Q: The starting design is a 76-residue minibinder against an acyl-CoA thioester hydrolase from Gammaproteobacteria.

Target: MSAKYFSEQFNPRFNDTDALGHINNTMVPVWFEGARDPVFRWFSPELDTTDWRLILAKIDVSFIDQMYYGKPMEVRTYIGRIGGSSFDVYQELWQNNKCCASGTAVMVHYNYQQQKSVKIPEEVLIQMNQYLHNLKSD

Starting design: GKTYTKTVKVPVSKKDYVKMSESEIFDIFEKVAPDVLKEFRELNNDDDPDSVYPMSFIIEYDADEEVLSFIIKVTQ

Backbone model:
């Protein structure tokens, strides 16, 4: 069984490389964050940074293989876990039919005025469940 | 392979942390990660500053202790 995922495909830029033609690993978190925009839109449809509704509690990133300039890349974004107010965004970075990096961001739905976590809205839960990555489906 | 893990802890109040962008968090990571890699290379007698090792990291905020932790793991 496969979950839906958001796919962002792009070509790395020359400025994303080191002197040896390898992609600088510091770009991976940047690309993962940018690829989370569809998830952010569930909470903030206009992506209004003055009305932001998510905080990052934890992020992990594993650099699995080197990546290279001149070849297209893909970020695949799944939901990895759904809690009451928190959830995991699981992401993979692919190039040349290999997963070259992976990571998980733990996001918390948050009310900034009240300074409290809040439940994930029901409409968002419906969307999230479509993207839920089955950890044991292999 | 051998694993080297280093934890760097940065005090950040909850009030300040909830205002931090992910970019600001990664700016801190970029300042601390090179020192960890340098330390790993020295422990392995590796003179090449451009050598590449499998690496992972965890960045986690502990609201009770008000600490942002950077846990950096390098594998041979």
């Amino acid at each position: 069984m496969s979950a839906k995922y958001f796919s962002e495909q792009f070509n790395p830029r020359f400025n994303d490389t080191d002197a040896l033609g390898h992609i600088n690993n510091t770009m991976v978190p940047v690309w993962f964050e940018g690829a989370r925009d569809p998830v952010f839109r569930w909470f903030s449809p206009e992506l209004d940074t003055t009305d932001w509704r998510l905080i990052l509690a934890k992020i992990d990133v594993s650099f699995i293989d080197q990546m290279y300039y001149g070849k297209p890349m893909e970020v695949r974004t799944y939901i990895g876990r759904i809690g009451g107010s928190s959830f995991d965004v699981y992401q993979e970075l692919w190039q040349n039919n290999k997963c070259c990096a992976s990571g998980t961001a733990v996001m918390v739905h948050y009310n900034y005025q009240q300074q409290k976590s809040v439940k994930i809205p029901e409409e968002v839960l419906i969307q999230m469940n479509q993207y839920l990555h089955n950890l044991k489906s292999d | 392979g051998k694993t080297y893990t280093k934890t760097v802890k940065v005090p950040v109040s909850k009030k300040d942390y909830v205002k931090m962008s992910e970019s600001e968090i990664f700016d801190i990571f970029e300042k601390v990660a090179p020192d960890v890699l340098k330390e790993f290379r020295e422990l392995n007698n590796d003179d090449d500053p451009d050598s590449v090792y499998p690496m992972s990291f965890i960045i986690e905020y502990d609201a009770d202790e008000e600490v942002l932790s950077f846990i950096i793991k390098v594998t041979q």

How does it sit on the target?

A: Every structure and binding outcome here is computed from a model, not measured. The binder's second strand pairs with a target strand, with backbone hydrogen bonds from Met55, Phe57, Ile59 and Tyr61 to target Phe63, Val61, Ile59 and Ala57, respectively. On the binder's first helix, Tyr17 hydrogen-bonds to the backbone of target Leu56, and Val18 rests against target Ile55, Tyr110 and Tyr112. On its second helix, Glu22 forms a salt bridge with target Arg36, and Phe26 meets target Pro29 and Ile59. Each round makes swaps in the baseline, the best binder so far.

Q: Consider Val18Tyr/Glu60Gln/Tyr61Leu. Does it raise, lower, or preserve binding?

A: It lowers predicted binding. Tyr18 keeps valine's neighbors but loses a backbone hydrogen bond to target Tyr112. Gln60 still lies against target Lys58, while Leu61 no longer pairs with target Ala57. The lost backbone bonds may be the cost.

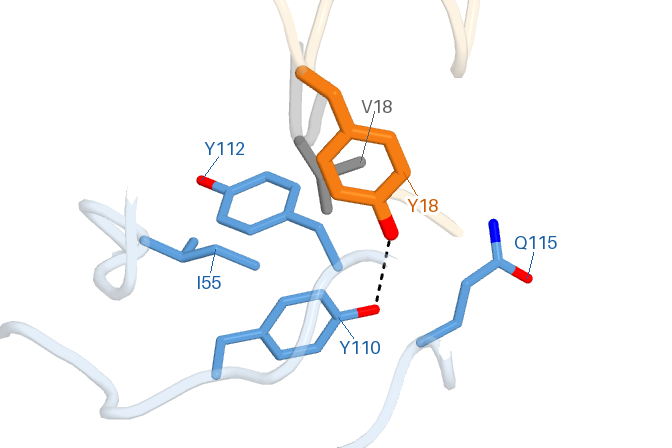
Val18Tyr, with the old side chain gray, the new one orange, and target Ile55, Tyr110 and Tyr112 blue. Each close-up shows one of several predicted models, with close polar atoms joined by dashes; some don't hold up in repeat predictions, and the text doesn't count them.

Q: Will Glu30Leu let the binder engage the target more strongly?

A: No, about as strongly in the model, so the baseline stays. Glu30, on the second helix, has no steady partner. Leucine reaches target Thr26, as binder Phe26 now does, without evident benefit.

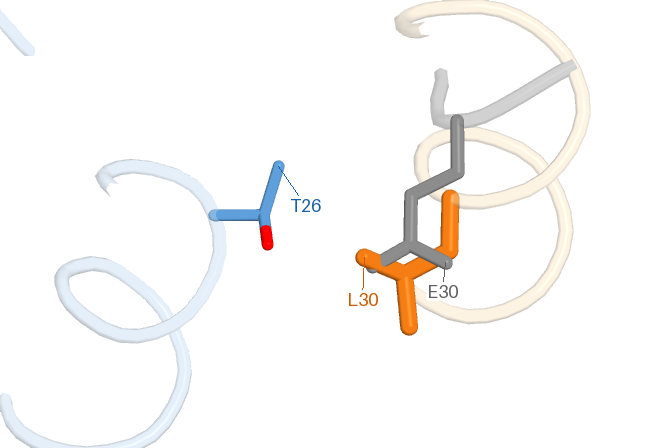
Glu30Leu beside target Thr26.

Q: Is Ile58Trp/Tyr61Met likely to make the binder stickier?

A: No, it is predicted to be far less sticky. In the baseline, Ile58 lies against target Lys58 and Asp60, and Tyr61 pairs with target Ala57. The variant cannot be placed reliably, so disrupted strand pairing is only a guess.

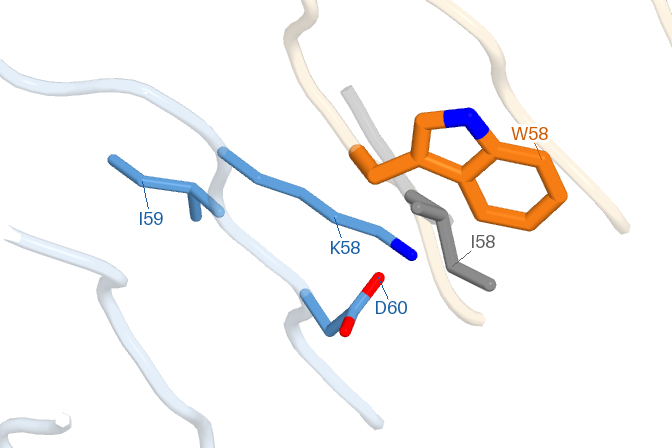
Ile58Trp with target Lys58, Ile59 and Asp60.

Q: What does Phe26Met/Ser56Gln/Phe57Ser do to binding?

A: It lowers it in the prediction. Ser57 keeps the backbone bond but loses the ring's packing against target Pro29, Val61 and Phe63, and Met26 loses target Ile59. Binder Val18 and Tyr61 also shed contacts. Gln56 gains a hydrogen bond to target Asp60, and binder Glu60 a salt bridge to target Lys58, but these polar gains apparently cannot replace the hydrophobic packing.

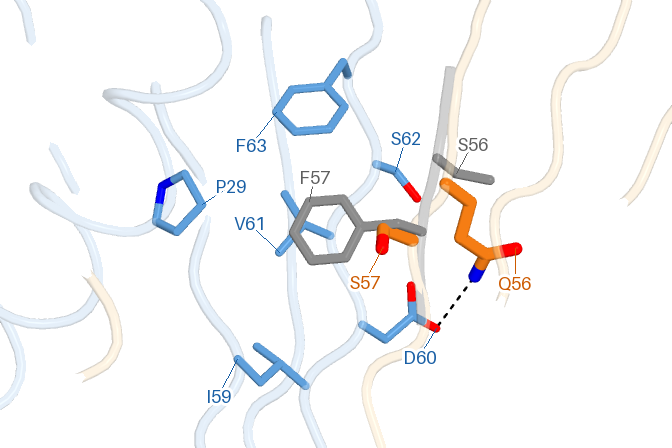
Phe57Ser and Ser56Gln with target Pro29, Asp60, Val61 and Phe63.

Q: Will Lys15Glu/Ile58Lys make it engage more strongly?

A: No, less strongly, as modelled. Position 15, on the first helix, has no steady contact either way. The new lysine sits by target Asp60 but also near the target's own Lys58, and binder Tyr61 loses its backbone bond. Repulsion between the lysines is a plausible cause.

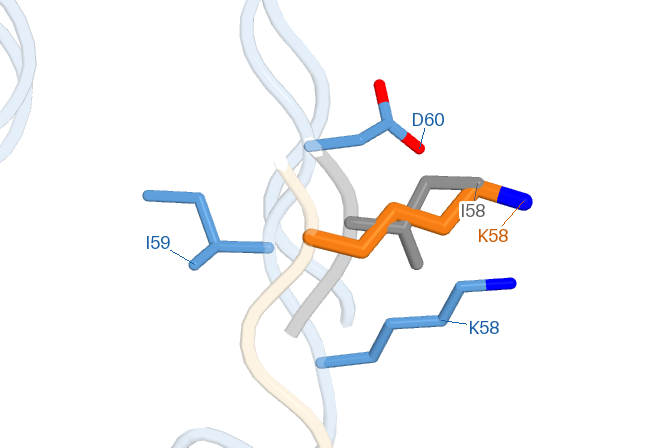
Ile58Lys with target Lys58, Ile59 and Asp60.

Q: Is Val18Ser/Glu30Pro likely to make it stickier?

A: No, the prediction is less sticky. Small, polar Ser18 gives up valine's hydrophobic contacts and only grazes target Tyr112. Pro30 hardly reaches target Thr26, and proline can distort a helix. Either could outweigh a new backbone hydrogen bond between binder Glu22 and target Glu33.

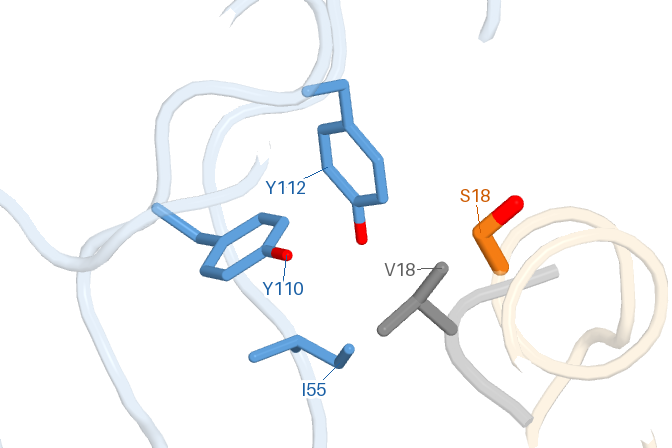
Val18Ser with target Ile55, Tyr110 and Tyr112.

Q: Consider Val18Ala/Ile59Val/Glu60Asp. Does binding rise, fall, or hold?

A: Predicted binding falls sharply, and no dependable pose emerges. Each swap shortens a contacting side chain: Val18 at the patch around target Tyr110, Ile59 against target Ile59, and Glu60 against target Lys58. Together they may leave too little packing.

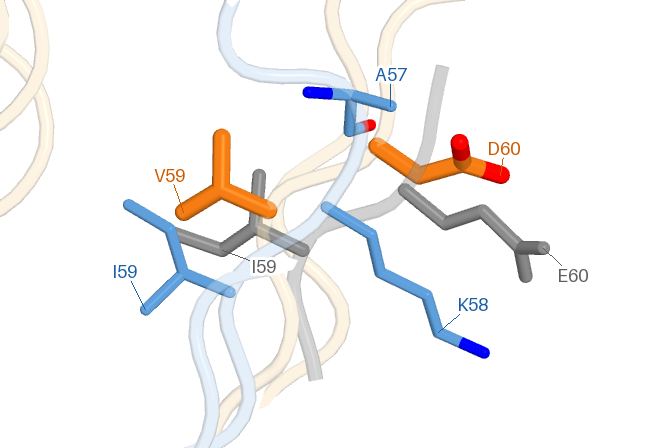
Ile59Val and Glu60Asp with target Ala57, Lys58 and Ile59.

Q: Will Met55Phe/Ser56Trp/Tyr61Leu give a stronger hold?

A: No, a weaker one is predicted. Trp56 still meets target Ser62, but Phe55 loses the backbone bond to target Phe63, and Leu61 the one to target Ala57. The strand seems to loosen at both ends, although binder Ser23 gains a backbone bond with target Glu33.

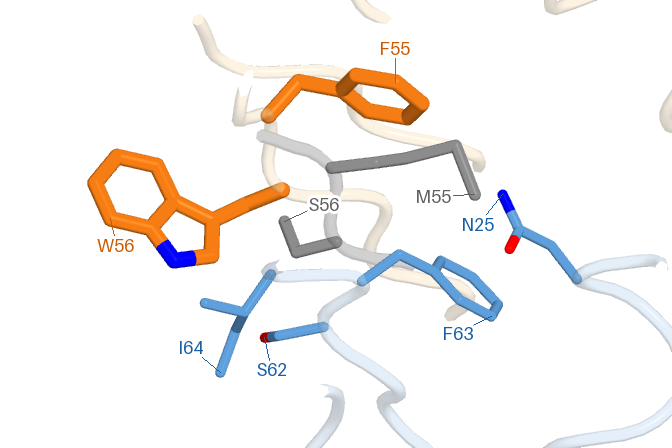
Met55Phe and Ser56Trp near target Asn25, Ser62 and Phe63, with the old binder laid onto the new pose.

Q: Is Glu30Arg/Val52Gln likely to make the binder stickier?

A: Yes, it is predicted to be stickier and becomes the baseline. Arg30 reaches target Thr26. In a binder loop, Val52 only brushes target Gln66, whereas glutamine's longer amide side chain packs and hydrogen-bonds there. Binder Phe26 also gains target Val30, and binder Phe29 gains target Thr26. Either swap, or both, could be responsible.

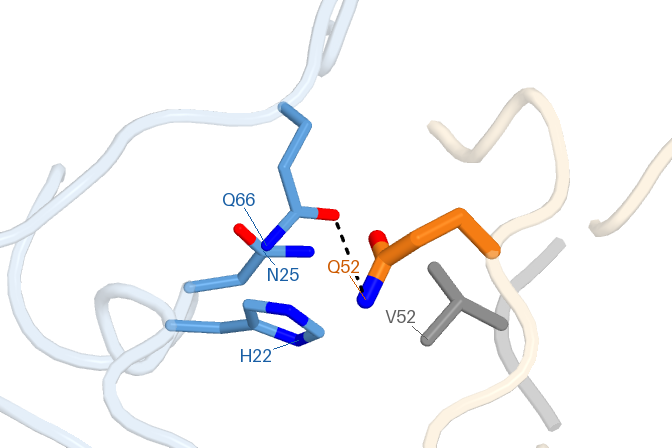
Val52Gln with target His22, Asn25 and Gln66.

Q: Does Tyr17Met/Glu22Ala/Gln52Leu raise, lower, or preserve binding?

A: It greatly lowers predicted binding, leaving the pose uncertain. These nonpolar side chains cannot reproduce Tyr17's hydrogen bond to target Leu56, Glu22's salt bridge to target Arg36, or Gln52's hydrogen bond to target Gln66. That probably outweighs removing a like charge near target Glu33.

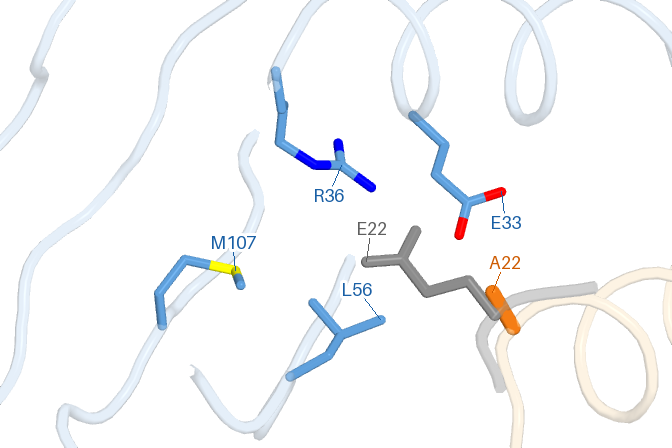
Glu22Ala with target Glu33, Arg36 and Leu56.

Q: Will Phe26Tyr let the binder engage more strongly?

A: Yes, more strongly in the model, and the swap is kept. The ring stays against target Pro29 and Val30, a nonpolar surface suited to an aromatic, and leaves target Glu33. The added hydroxyl shows no hydrogen bond to the target, so the contacts don't explain the gain.

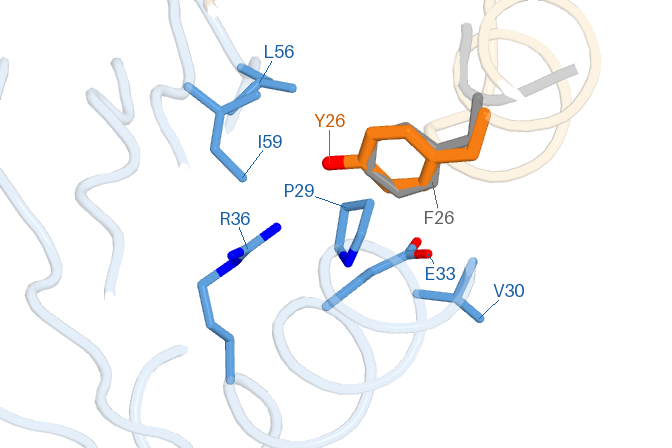
Phe26Tyr with target Pro29, Val30 and Glu33.

Q: Is Asp50Tyr likely to make it stickier?

A: No, less sticky by the prediction. Asp50, in a binder loop, just skims target Leu20, while tyrosine settles against it. That looks favorable, so the contacts leave the decline unexplained.

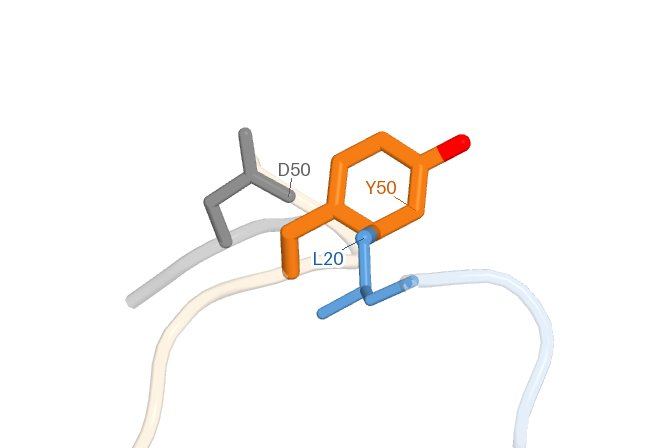
Asp50Tyr beside target Leu20.

Q: Consider Phe29Ser/Phe57Tyr. Which way does binding go?

A: Far down, in the model. On the second helix, Ser29 loses the ring's contacts with target Thr26 and Pro29. Tyr57 keeps its strand pairing but also leaves Pro29, while binder Val18 loses target Tyr110 and binder Tyr26 loses target Val30. Less aromatic cover on the target helix may explain it.

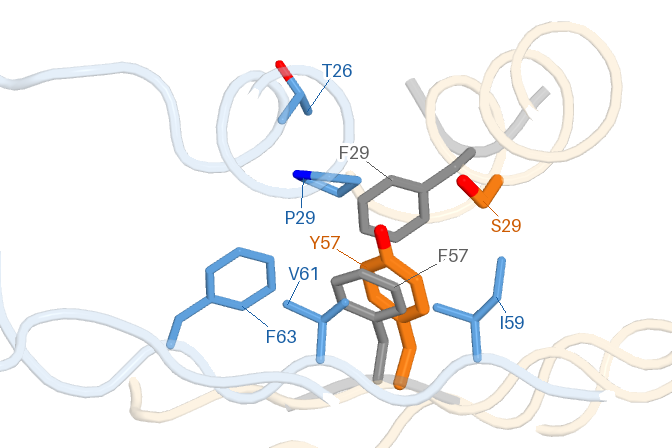
Phe57Tyr and Phe29Ser with target Thr26, Pro29, Val61 and Phe63.

Q: Will Thr3Glu/Pro34Ala/Asp50Tyr make it engage more strongly?

A: Yes, stronger binding is predicted, and this becomes the baseline. Tyr50 now rests on target Ala19, while binder Gln52 loses its hydrogen bond to target Gln66. Positions 3, on the first strand, and 34, on the second helix, have no steady target contact before or after. Since Asp50Tyr alone does worse, its companions appear to matter, perhaps because alanine suits a helix better than proline.

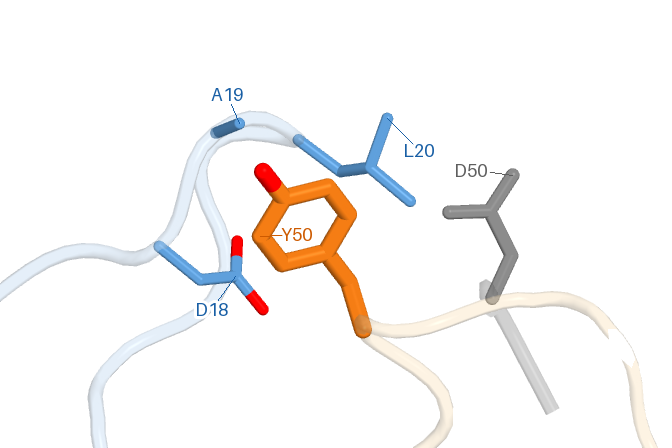
Asp50Tyr near target Asp18, Ala19 and Leu20, with the old binder laid onto the new pose.

Q: Is Tyr26Ile/Phe57Tyr/Ile58Asn likely to make it stickier?

A: No, it is expected to be less sticky. Ile26 keeps target Pro29 and Val30 and adds Glu33, Tyr57 adds target Ile59 and Phe63, and Asn58 trades target Lys58 for a hydrogen bond to target Asp60. The contacts offer no clear cause, though burying polar groups may carry a cost.

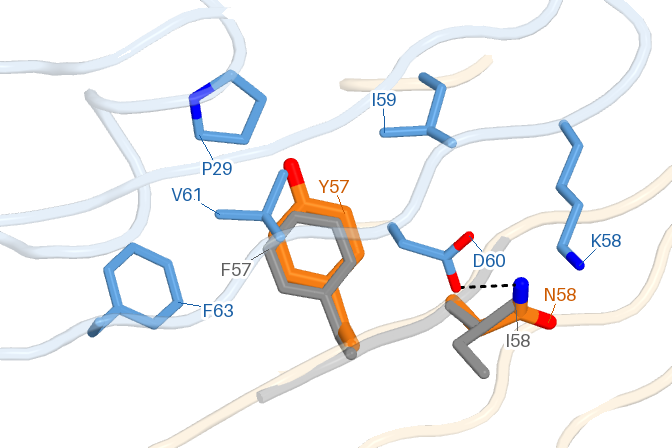
Phe57Tyr and Ile58Asn with target Pro29, Lys58, Asp60 and Phe63.

Q: Does Ile59Glu raise, lower, or preserve binding?

A: It lowers predicted binding steeply, with no trustworthy pose. Binder Ile59 pairs with target Ile59 through the backbone and packs against it. Glutamate would probably force a charge into that hydrophobic contact.

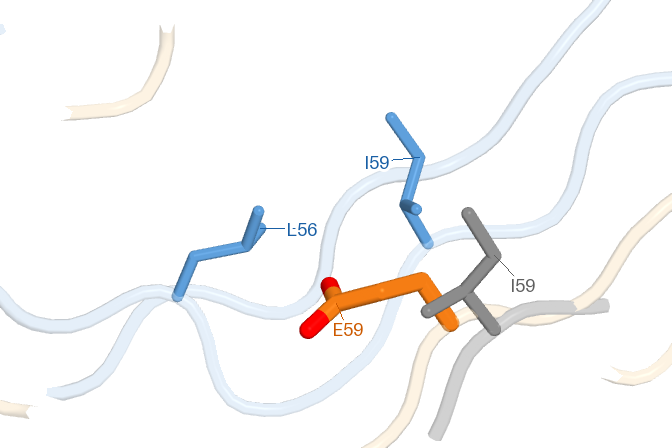
Ile59Glu with target Leu56 and Ile59.

Q: Will Phe29Ser/Tyr53Arg/Glu60Phe give a stronger hold?

A: No, a far weaker one is predicted. Ser29 again loses target Thr26 and Pro29, and binder Tyr26 shifts from target Val30 to Ile59. Loop residue 53 still only grazes target Asn25, and Phe60 still meets target Lys58, though without a complementary charge. Phe29Ser is a suspect, but it never appears alone.

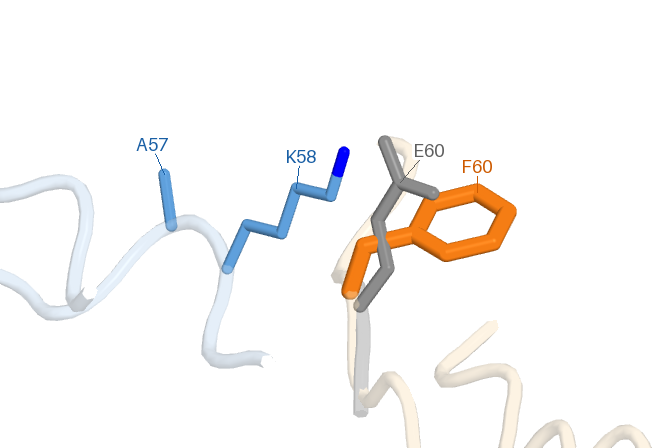
Glu60Phe with target Ala57 and Lys58.

Q: Is Phe57Lys likely to make the binder stickier?

A: No, far less sticky in the prediction, and its placement is unresolved. Phe57 lies against target Pro29 and Val61, and a flexible, charged lysine is presumably a poor match for that nonpolar surface.

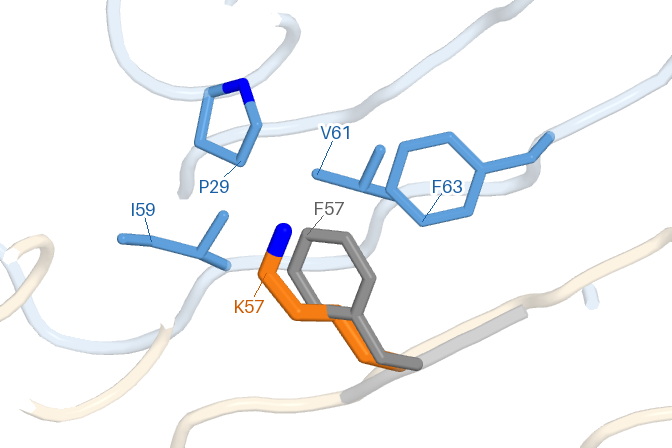
Phe57Lys with target Pro29, Ile59, Val61 and Phe63.

Q: Which design comes out best overall?

A: The one carrying Thr3Glu/Phe26Tyr/Glu30Arg/Pro34Ala/Asp50Tyr/Val52Gln. It is predicted to bind far better than the start, with a confidently modelled interface.

Final design: GKEYTKTVKVPVSKKDYVKMSESEIYDIFRKVAADVLKEFRELNNDDDPYSQYPMSFIIEYDADEEVLSFIIKVTQ

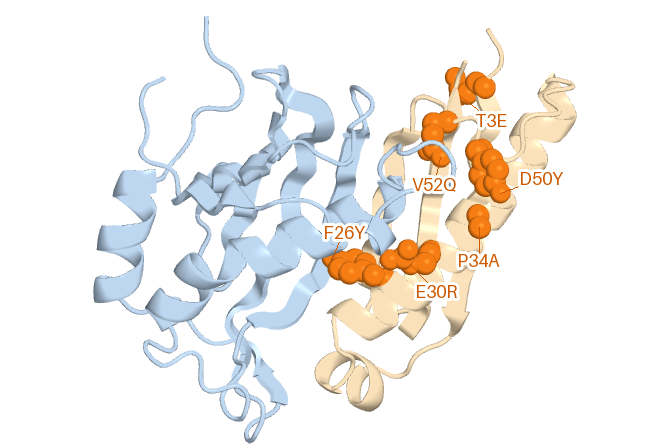
The whole final complex, with the target pale blue, the binder pale orange, and side chains that differ from the start as orange spheres.

Q: So what does this target want from a binder?

A: The predictions favor a strand, binder positions 55 to 61, paired with target Ala57 to Phe63, with hydrophobic Phe57 and Ile59 at its center. Beside it, they favor aromatic Tyr26 and Phe29 over the target helix around Pro29, and Phe26Tyr is the only gain traceable to a single swap. Binder Val18 supplies nonpolar contact near target Tyr110, Tyr17 a hydrogen bond to target Leu56, and Glu22 a negative charge for target Arg36. Binder Arg30 and Gln52 are favored as a pair, and Tyr50 only alongside Glu3 and Ala34.

The predictions argue most clearly against charge at binder positions 57 and 59. Less certainly, because the swaps come in groups, they disfavor shrinking 18 or 29, stripping the polar groups from 17 and 22, placing lysine at 58, and disturbing the strand's ends at 55 and 61.